# Mutating a helical minibinder against a DUF985 protein

The starting design is a 78-residue minibinder that lays its second and third helices against a DUF985 domain-containing protein. All structures and binding outcomes here come from prediction, and none has been measured.

Target: MKQTANAWINAFKMEKHPEGGYYKPVYKSGLDVRGRGGETRAAYTSIYFLLGRNDVSRFHKLTADEIWYYHAGAPLTVHMIDPKGRYETARLGLNLDQGEQPQLLVPAGIIFGATPDEGHPESDFALVSCMVAPGFEFSDFTLFDRKDLLAIYPQHEAIVRRLTRP

Starting binder: GKEKYFEELKKIDEAFKAAEKAGDMEEISKLDKELIKLNIKVPESPGLTDDDKHEFSLLFGKLDKQIDAALEEAEAAQ

Predicted structure:
Amino acid sequence: MKQTANAWINAFKMEKHPEGGYYKPVYKSGLDVRGRGGETRAAYTSIYFLLGRNDVSRFHKLTADEIWYYHAGAPLTVHMIDPKGRYETARLGLNLDQGEQPQLLVPAGIIFGATPDEGHPESDFALVSCMVAPGFEFSDFTLFDRKDLLAIYPQHEAIVRRLTRP
Amino acid sequence: GKEKYFEELKKIDEAFKAAEKAGDMEEISKLDKELIKLNIKVPESPGLTDDDKHEFSLLFGKLDKQIDAALEEAEAAQ
């Protein structure tokens, strides 16, 4: 199989994610647990997630932990703003000498998104898995508007504009 | 069945094109939110196969990019 964004999207029958990029649900635990608000959730869910060269993952927040596991393609950058407003990044990939790491935990309550490696000479995508525990439901998912985040984090204007819609 | 989701997507597309022609940015912003709500419903729909969801996502993705471009162009012009 030729390793392009479209080849992966078509082979896995991926779906467009509301945050941006494409995803495919893979696993949902048959074990139920209680979430923070007392709701029933699967113990975990896991998806493939693909970010193409022209995609971003917009700033969003979950009420659960999410772990990203790198698989293939170009590296990608995860952007995080913690509850105190501190901005940090992590670069997902396999080139350890380049400061890339193969997996990353994004704790519950962190505002986060992702950018592709737009200049990568050989790959037009990054493919990862994302595991959420307790399992993901869209009721746990918050997507942010640009004006709301700029009002809270004007010090991070450039990345906020890049990872939000007006 | 599946026809209602594709028809709703088509209605949003038609409304977007009308709003874009009219320069109605408030309507475009509303349609963006409607599109997100529709995209959230599709994965949980019991009558849709993986092929249905994938086909929806390809059509959705095209419209989503057009709406994003329209909103960004409007902000840049301010």
């Amino acid at each position: 199989m030729k390793q392009t964004a479209n080849a992966w999207i078509n082979a896995f029958k991926m779906e467009k994610h509301p945050e941006g990029g494409y995803y495919k649900p893979v696993y949902k635990s048959g074990l139920d647990v209680r979430g923070r608000g007392g709701e029933t959730r699967a113990a975990y869910t896991s998806i493939y997630f693909l970010l193409g060269r022209n995609d971003v993952s917009r700033f969003h927040k979950l009420t659960a932990d999410e772990i990203w596991y790198y698989h293939a393609g170009a590296p990608l950058t995860v952007h995080m703003i913690d509850p105190k407003g501190r901005y940090e990044t992590a670069r997902l990939g396999l080139n350890l000498d380049q400061g890339e790491q193969p997996q990353l935990l994004v704790p519950a309550g962190i505002i986060f998104g992702a950018t592709p490696d737009e200049g990568h000479p050989e790959s037009d995508f990054a493919l990862v898995s994302c595991m959420v525990a307790p399992g993901f439901e869209f009721s746990d998912f918050t997507l942010f508007d640009r004006k709301d985040l700029l009002a809270i984090y004007p010090q991070h204007e450039a990345i906020v504009r890049r990872l939000t819609r007006p | 069945g599946k026809e209602k989701y594709f028809e709703e997507l088509k209605k949003i597309d038609e409304a977007f094109k009308a709003a874009e022609k009219a320069g109605d940015m408030e309507e475009i912003s509303k349609l963006d939110k409607e599109l997100i709500k529709l995209n959230i419903k599709v994965p949980e729909s019991p009558g849709l196969t993986d092929d249905d969801k994938h086909e929806f996502s390809l059509l959705f993705g095209k419209l989503d990019k057009q709406i994003d471009a329209a909103l960004e162009e409007a902000e840049a012009a301010q």

Helix 3 supplies most of the interface, running from the target's Lys13 and Lys24 past Lys16 to Arg146, Arg161 and Arg165. Helix 2 lies alongside, meeting the target's Pro18, Phe138 and Arg165. Each mutant is made from, and compared with, the best design so far, the incumbent.

## Helix 2 and the nonpolar patch

For the isoleucine 36 to glycine mutant, the predicted strength of binding shrinks sharply. Ile36 only grazes the target's Pro18 and Leu143, but glycine holds no contact, and binder Asn39 also loses Pro18. Glycine may both loosen the helix and uncover nonpolar surface.

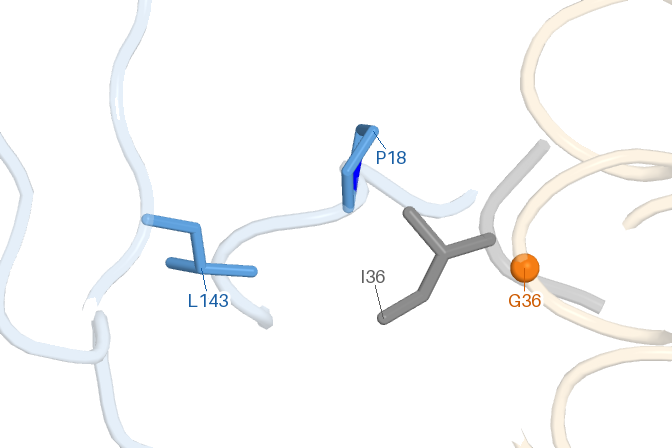
Isoleucine 36 to glycine near target Pro18 and Leu143, with the old side chain gray, the new residue orange and the target blue. These views use one predicted model apiece and draw its polar contacts as dashes; the text counts only contacts that most of the models share.

All told, the mutant combining isoleucine 40 to tyrosine, serine 57 to histidine, leucine 58 to tryptophan and glutamate 72 to tyrosine is predicted to bind far more weakly. In the incumbent, Ile40 rests against target Phe138, and Ser57 hydrogen-bonds to the backbone of target Lys16. Larger rings could crowd these spots, but the mutant cannot be placed reliably, so its contacts are unknown.

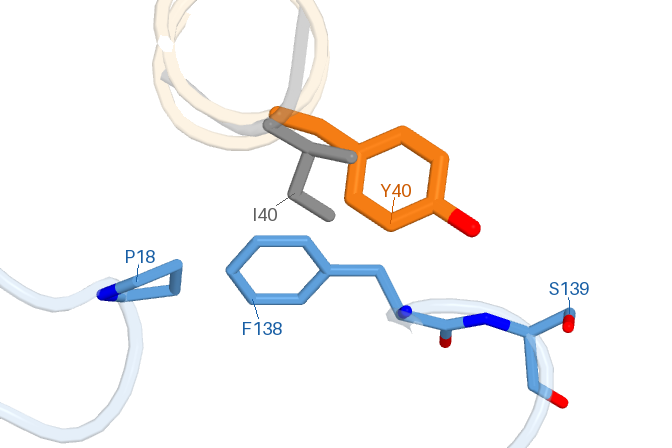
Isoleucine 40 to tyrosine, overlaid on the incumbent's pose, near target Pro18, Phe138 and Ser139.

With lysine 33 to tyrosine, isoleucine 40 to valine, lysine 65 to arginine and glutamate 72 to leucine, engagement with the target likely fades a great deal. No dependable binding mode emerges. Valine offers target Phe138 less surface, and leucine cannot reproduce Glu72's salt bridge to target Arg146, though neither can be blamed individually.

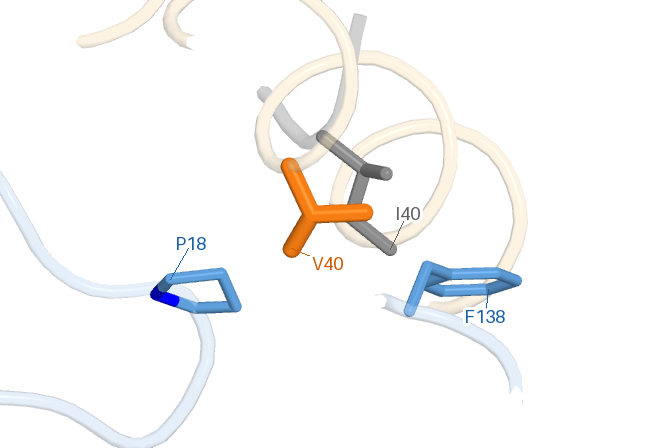
Isoleucine 40 to valine beside target Pro18 and Phe138.

## Along helix 3 and around the target's Arg165

If leucine 58 to tyrosine, phenylalanine 60 to glutamate, leucine 71 to methionine and glutamate 72 to serine were introduced, binding would probably be badly compromised. The incumbent's Phe60 leans on target Lys16, while its Leu71 and Glu72 touch target Pro166. Losing the ring or the acid may matter, but the mutant's placement is too uncertain to tell.

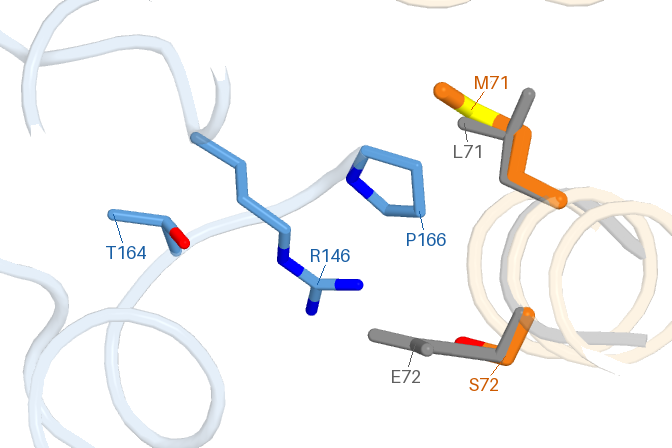
Glutamate 72 to serine and leucine 71 to methionine, overlaid on the incumbent's pose, near target Arg146, Thr164 and Pro166.

Changing aspartate 50 to methionine, phenylalanine 60 to tyrosine, aspartate 64 to serine and glutamate 72 to phenylalanine greatly weakens predicted binding. The replaced acids pair with the target's Lys24, Arg165 and Arg146, respectively. The mutant finds no convincing fit, plausibly because helix 3 no longer complements that positive surface.

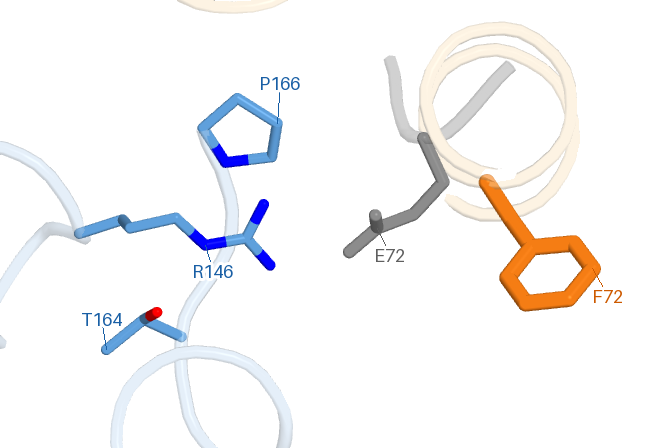
Glutamate 72 to phenylalanine near target Arg146, Thr164 and Pro166.

For the mutant with aspartate 32 to proline, aspartate 50 to valine, leucine 58 to glutamate and leucine 71 to serine, computed binding strength drops steeply. Its position on the target is unresolved. The acidic partners that positions 32 and 50 offer target Arg165 and Lys24 are gone, and proline may also distort helix 2.

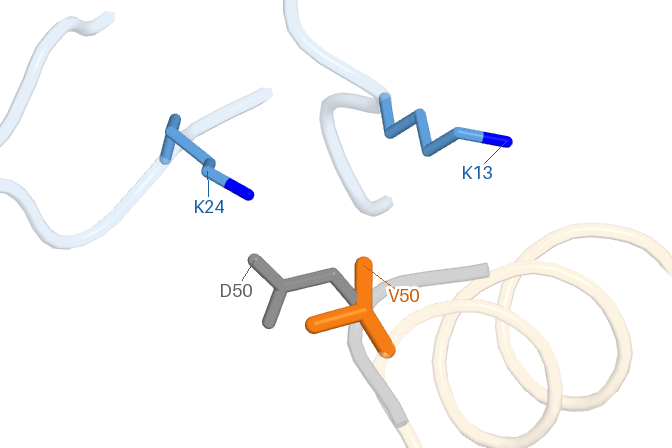
Aspartate 50 to valine near target Lys13 and Lys24.

Overall, the aspartate 32 to tryptophan mutant is expected to bind much more weakly. Tryptophan lies against the target's Leu143 and Arg165, but the salt bridge to Arg165 disappears, as does binder Asn39's contact with target Pro18. Extra surface seems a poor substitute for charge here.

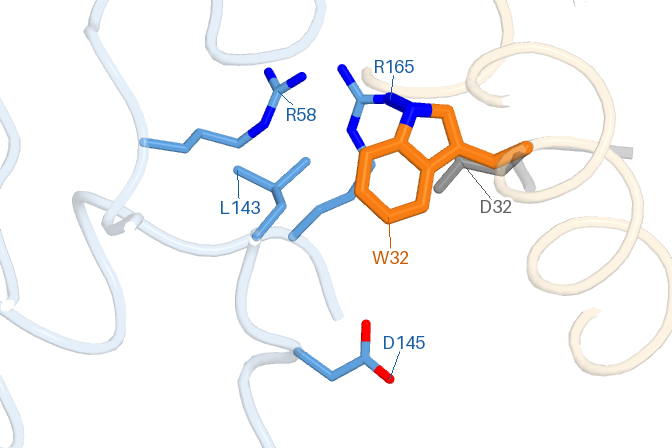
Aspartate 32 to tryptophan among target Arg58, Leu143, Asp145 and Arg165.

## Facing the target's Lys16 and Pro18

With asparagine 39 to isoleucine, aspartate 50 to glutamate, serine 57 to glycine and alanine 69 to valine, engagement with the target likely intensifies. Positions 39 and 57 give up hydrogen bonds to the backbone of target Lys16, but Ile39 keeps the contact with target Pro18, where binder Ile36 now settles too. Glu50 retains the bridge to target Lys24 and also reaches Lys13, while Val69 makes no lasting contact. Better nonpolar packing and a longer acid could each contribute. This becomes the incumbent, and all four mutations carry forward.

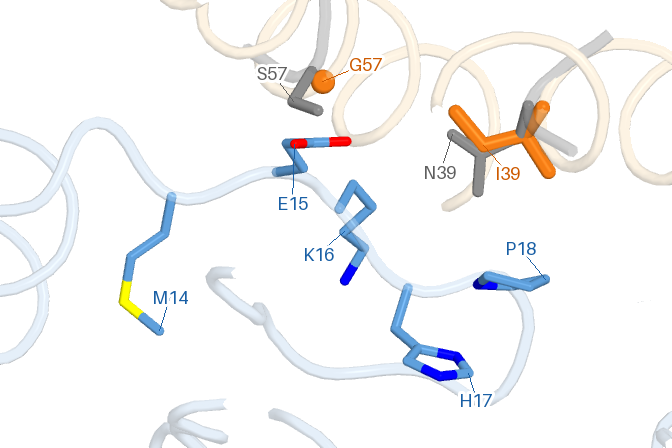
Asparagine 39 to isoleucine and serine 57 to glycine along target Met14 through Pro18.

If isoleucine 39 to tyrosine, isoleucine 40 to valine, phenylalanine 60 to tyrosine and leucine 71 to valine were added, binding would probably be about unchanged. Tyr39 keeps target Pro18 and adds hydrogen bonds to target Glu15 and Tyr23, and the other new side chains keep their predecessors' partners. However, the binder shifts, breaking the bridges from its Glu50 and Asp51 to target Lys24 and Lys13. Gains and losses may cancel, and the incumbent stays.

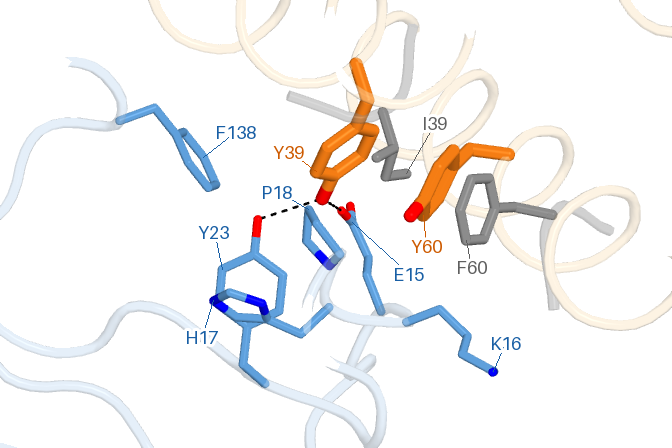
Isoleucine 39 to tyrosine and phenylalanine 60 to tyrosine near target Glu15, Lys16, Pro18, Tyr23 and Phe138.

## The charged contacts across the interface

Changing glutamate 50 to aspartate, histidine 54 to alanine, aspartate 64 to tryptophan and aspartate 68 to glutamine severely weakens modelled binding. The incumbent's His54 nestles against target Ile9 and Lys13 and hydrogen-bonds to Asn10 and the Met14 backbone, while binder Asp64 and Asp68 pair with target Arg165. Removing the ring and both charges together could explain why no trustworthy complex appears.

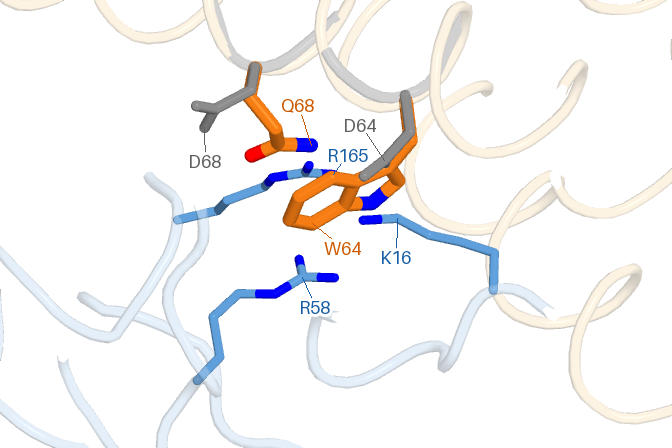
Aspartate 64 to tryptophan and aspartate 68 to glutamine, overlaid on the incumbent's pose, near target Lys16, Arg58 and Arg165.

For the mutant with aspartate 32 to glutamate, isoleucine 40 to alanine, leucine 71 to lysine and glutamate 75 to arginine, expected binding strength falls a long way. Glu75 normally bridges to target Arg146 and Arg161, so positive charges at this end of helix 3 probably meet repulsion. Alanine also offers target Phe138 little, although the mutant's actual contacts cannot be assigned.

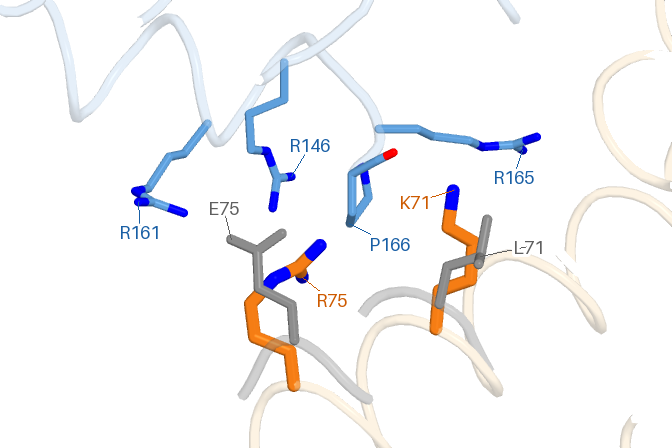
Glutamate 75 to arginine and leucine 71 to lysine, overlaid on the incumbent's pose, near target Arg146, Arg161, Arg165 and Pro166.

All told, the glutamate 50 to lysine mutant is predicted to bind far more weakly. Glutamate meets the target's Lys13 and Lys24, whereas lysine holds neither, presumably because like charges repel. Other contacts rearrange, including new hydrogen bonds to target Pro166, without making up the loss.

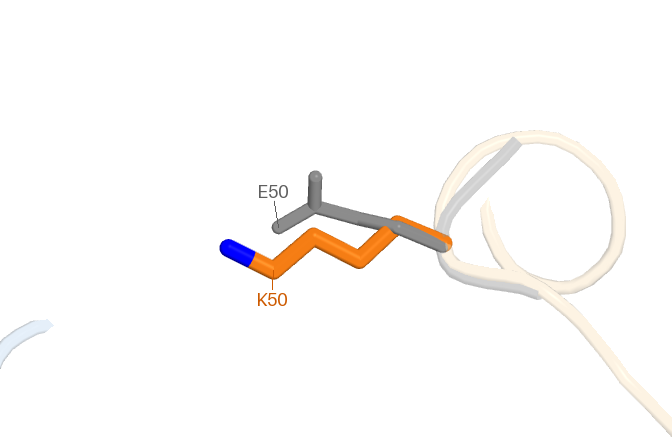
Glutamate 50 to lysine, with the old binder overlaid on the new pose and no target residue close enough to draw.

With glutamate 50 to glutamine, glycine 57 to aspartate, leucine 58 to isoleucine and aspartate 68 to glutamate, engagement likely fades markedly. Gln50, Asp57 and Glu68 touch the target's Lys13, Lys16 and Arg165, respectively, but binder positions 50, 51 and 68 lose their salt bridges. Even keeping a charge, as at 68, does not guarantee keeping the pairing.

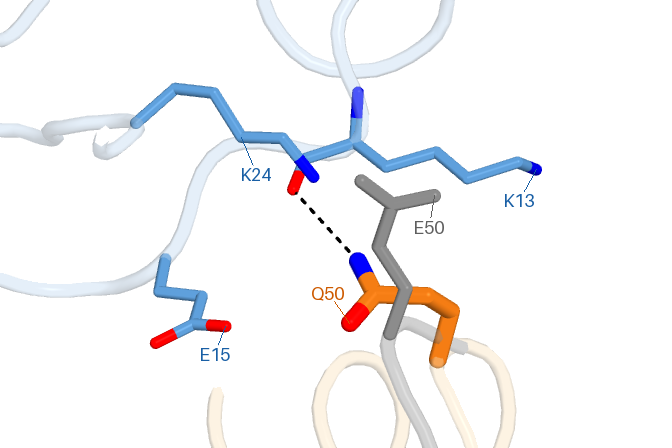
Glutamate 50 to glutamine near target Lys13, Glu15 and Lys24.

## Helix 1 and the far end of helix 3

Changing phenylalanine 6 to glutamine improves predicted binding. Neither side chain, on helix 1, holds a target contact. Elsewhere, binder Ser29 gains a hydrogen bond to the backbone of target Pro166, Asp32 a bridge to target Arg58, and Ile39 a contact with target Lys16, while losses include Glu72's bridge to target Arg146. The effect looks indirect, and the contacts do not reveal its cause. This mutant becomes the incumbent.

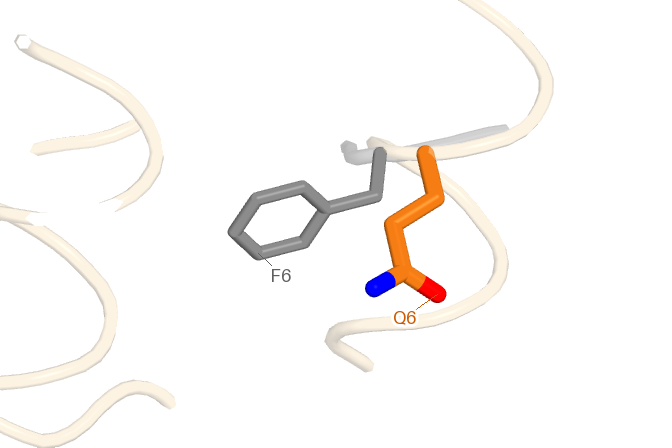
Phenylalanine 6 to glutamine, with no target residue close enough to draw.

For the leucine 71 to glutamine mutant, predicted binding strength persists at about the same level. Leucine lies against target Arg165 and Pro166, and glutamine keeps only Pro166. This position apparently need not be hydrophobic, but the incumbent retains its leucine.

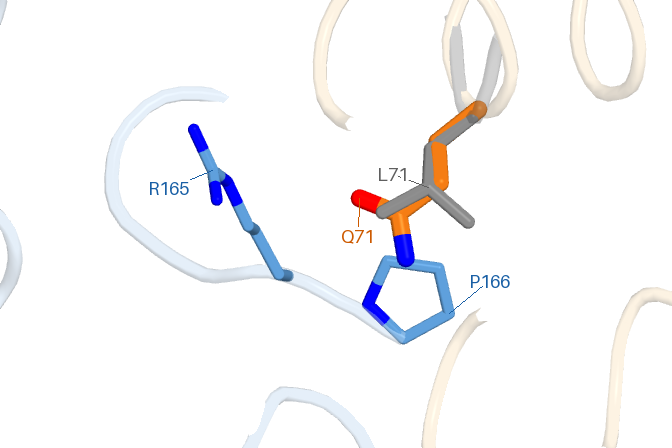
Leucine 71 to glutamine beside target Arg165 and Pro166.

## The whole interface

The best design carries Gln6, Ile39, Glu50, Gly57 and Val69. Its interface is confidently modelled, and it is predicted to bind far better than the start.

Final binder: GKEKYQEELKKIDEAFKAAEKAGDMEEISKLDKELIKLIIKVPESPGLTEDDKHEFGLLFGKLDKQIDVALEEAEAAQ

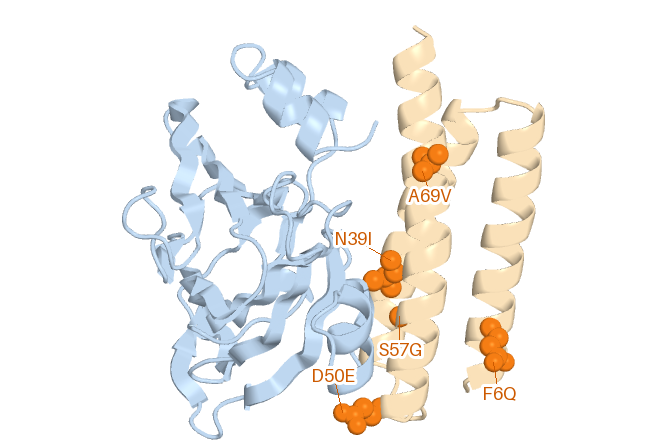
The final complex, with the target pale blue, the binder pale orange and the side chains that differ from the start as orange spheres.

The predictions favor acids facing this target's lysines and arginines. Single mutations make the case for binder Asp32, opposite target Arg58 and Arg165, and Glu50, opposite target Lys13 and Lys24. Contacts and combined mutants also suggest keeping Asp64 and Asp68 for target Arg165, Glu75 for target Arg146 and Arg161, and His54 for hydrogen bonds around target Asn10.

They also favor nonpolar side chains at binder positions 36, 39 and 40, covering target Leu143, Pro18 and Phe138, and an aromatic ring at 60 against target Lys16. Position 71 allows some latitude. Avoid glycine at 36, tryptophan at 32, a positive charge at 50, and removing several interface acids at once.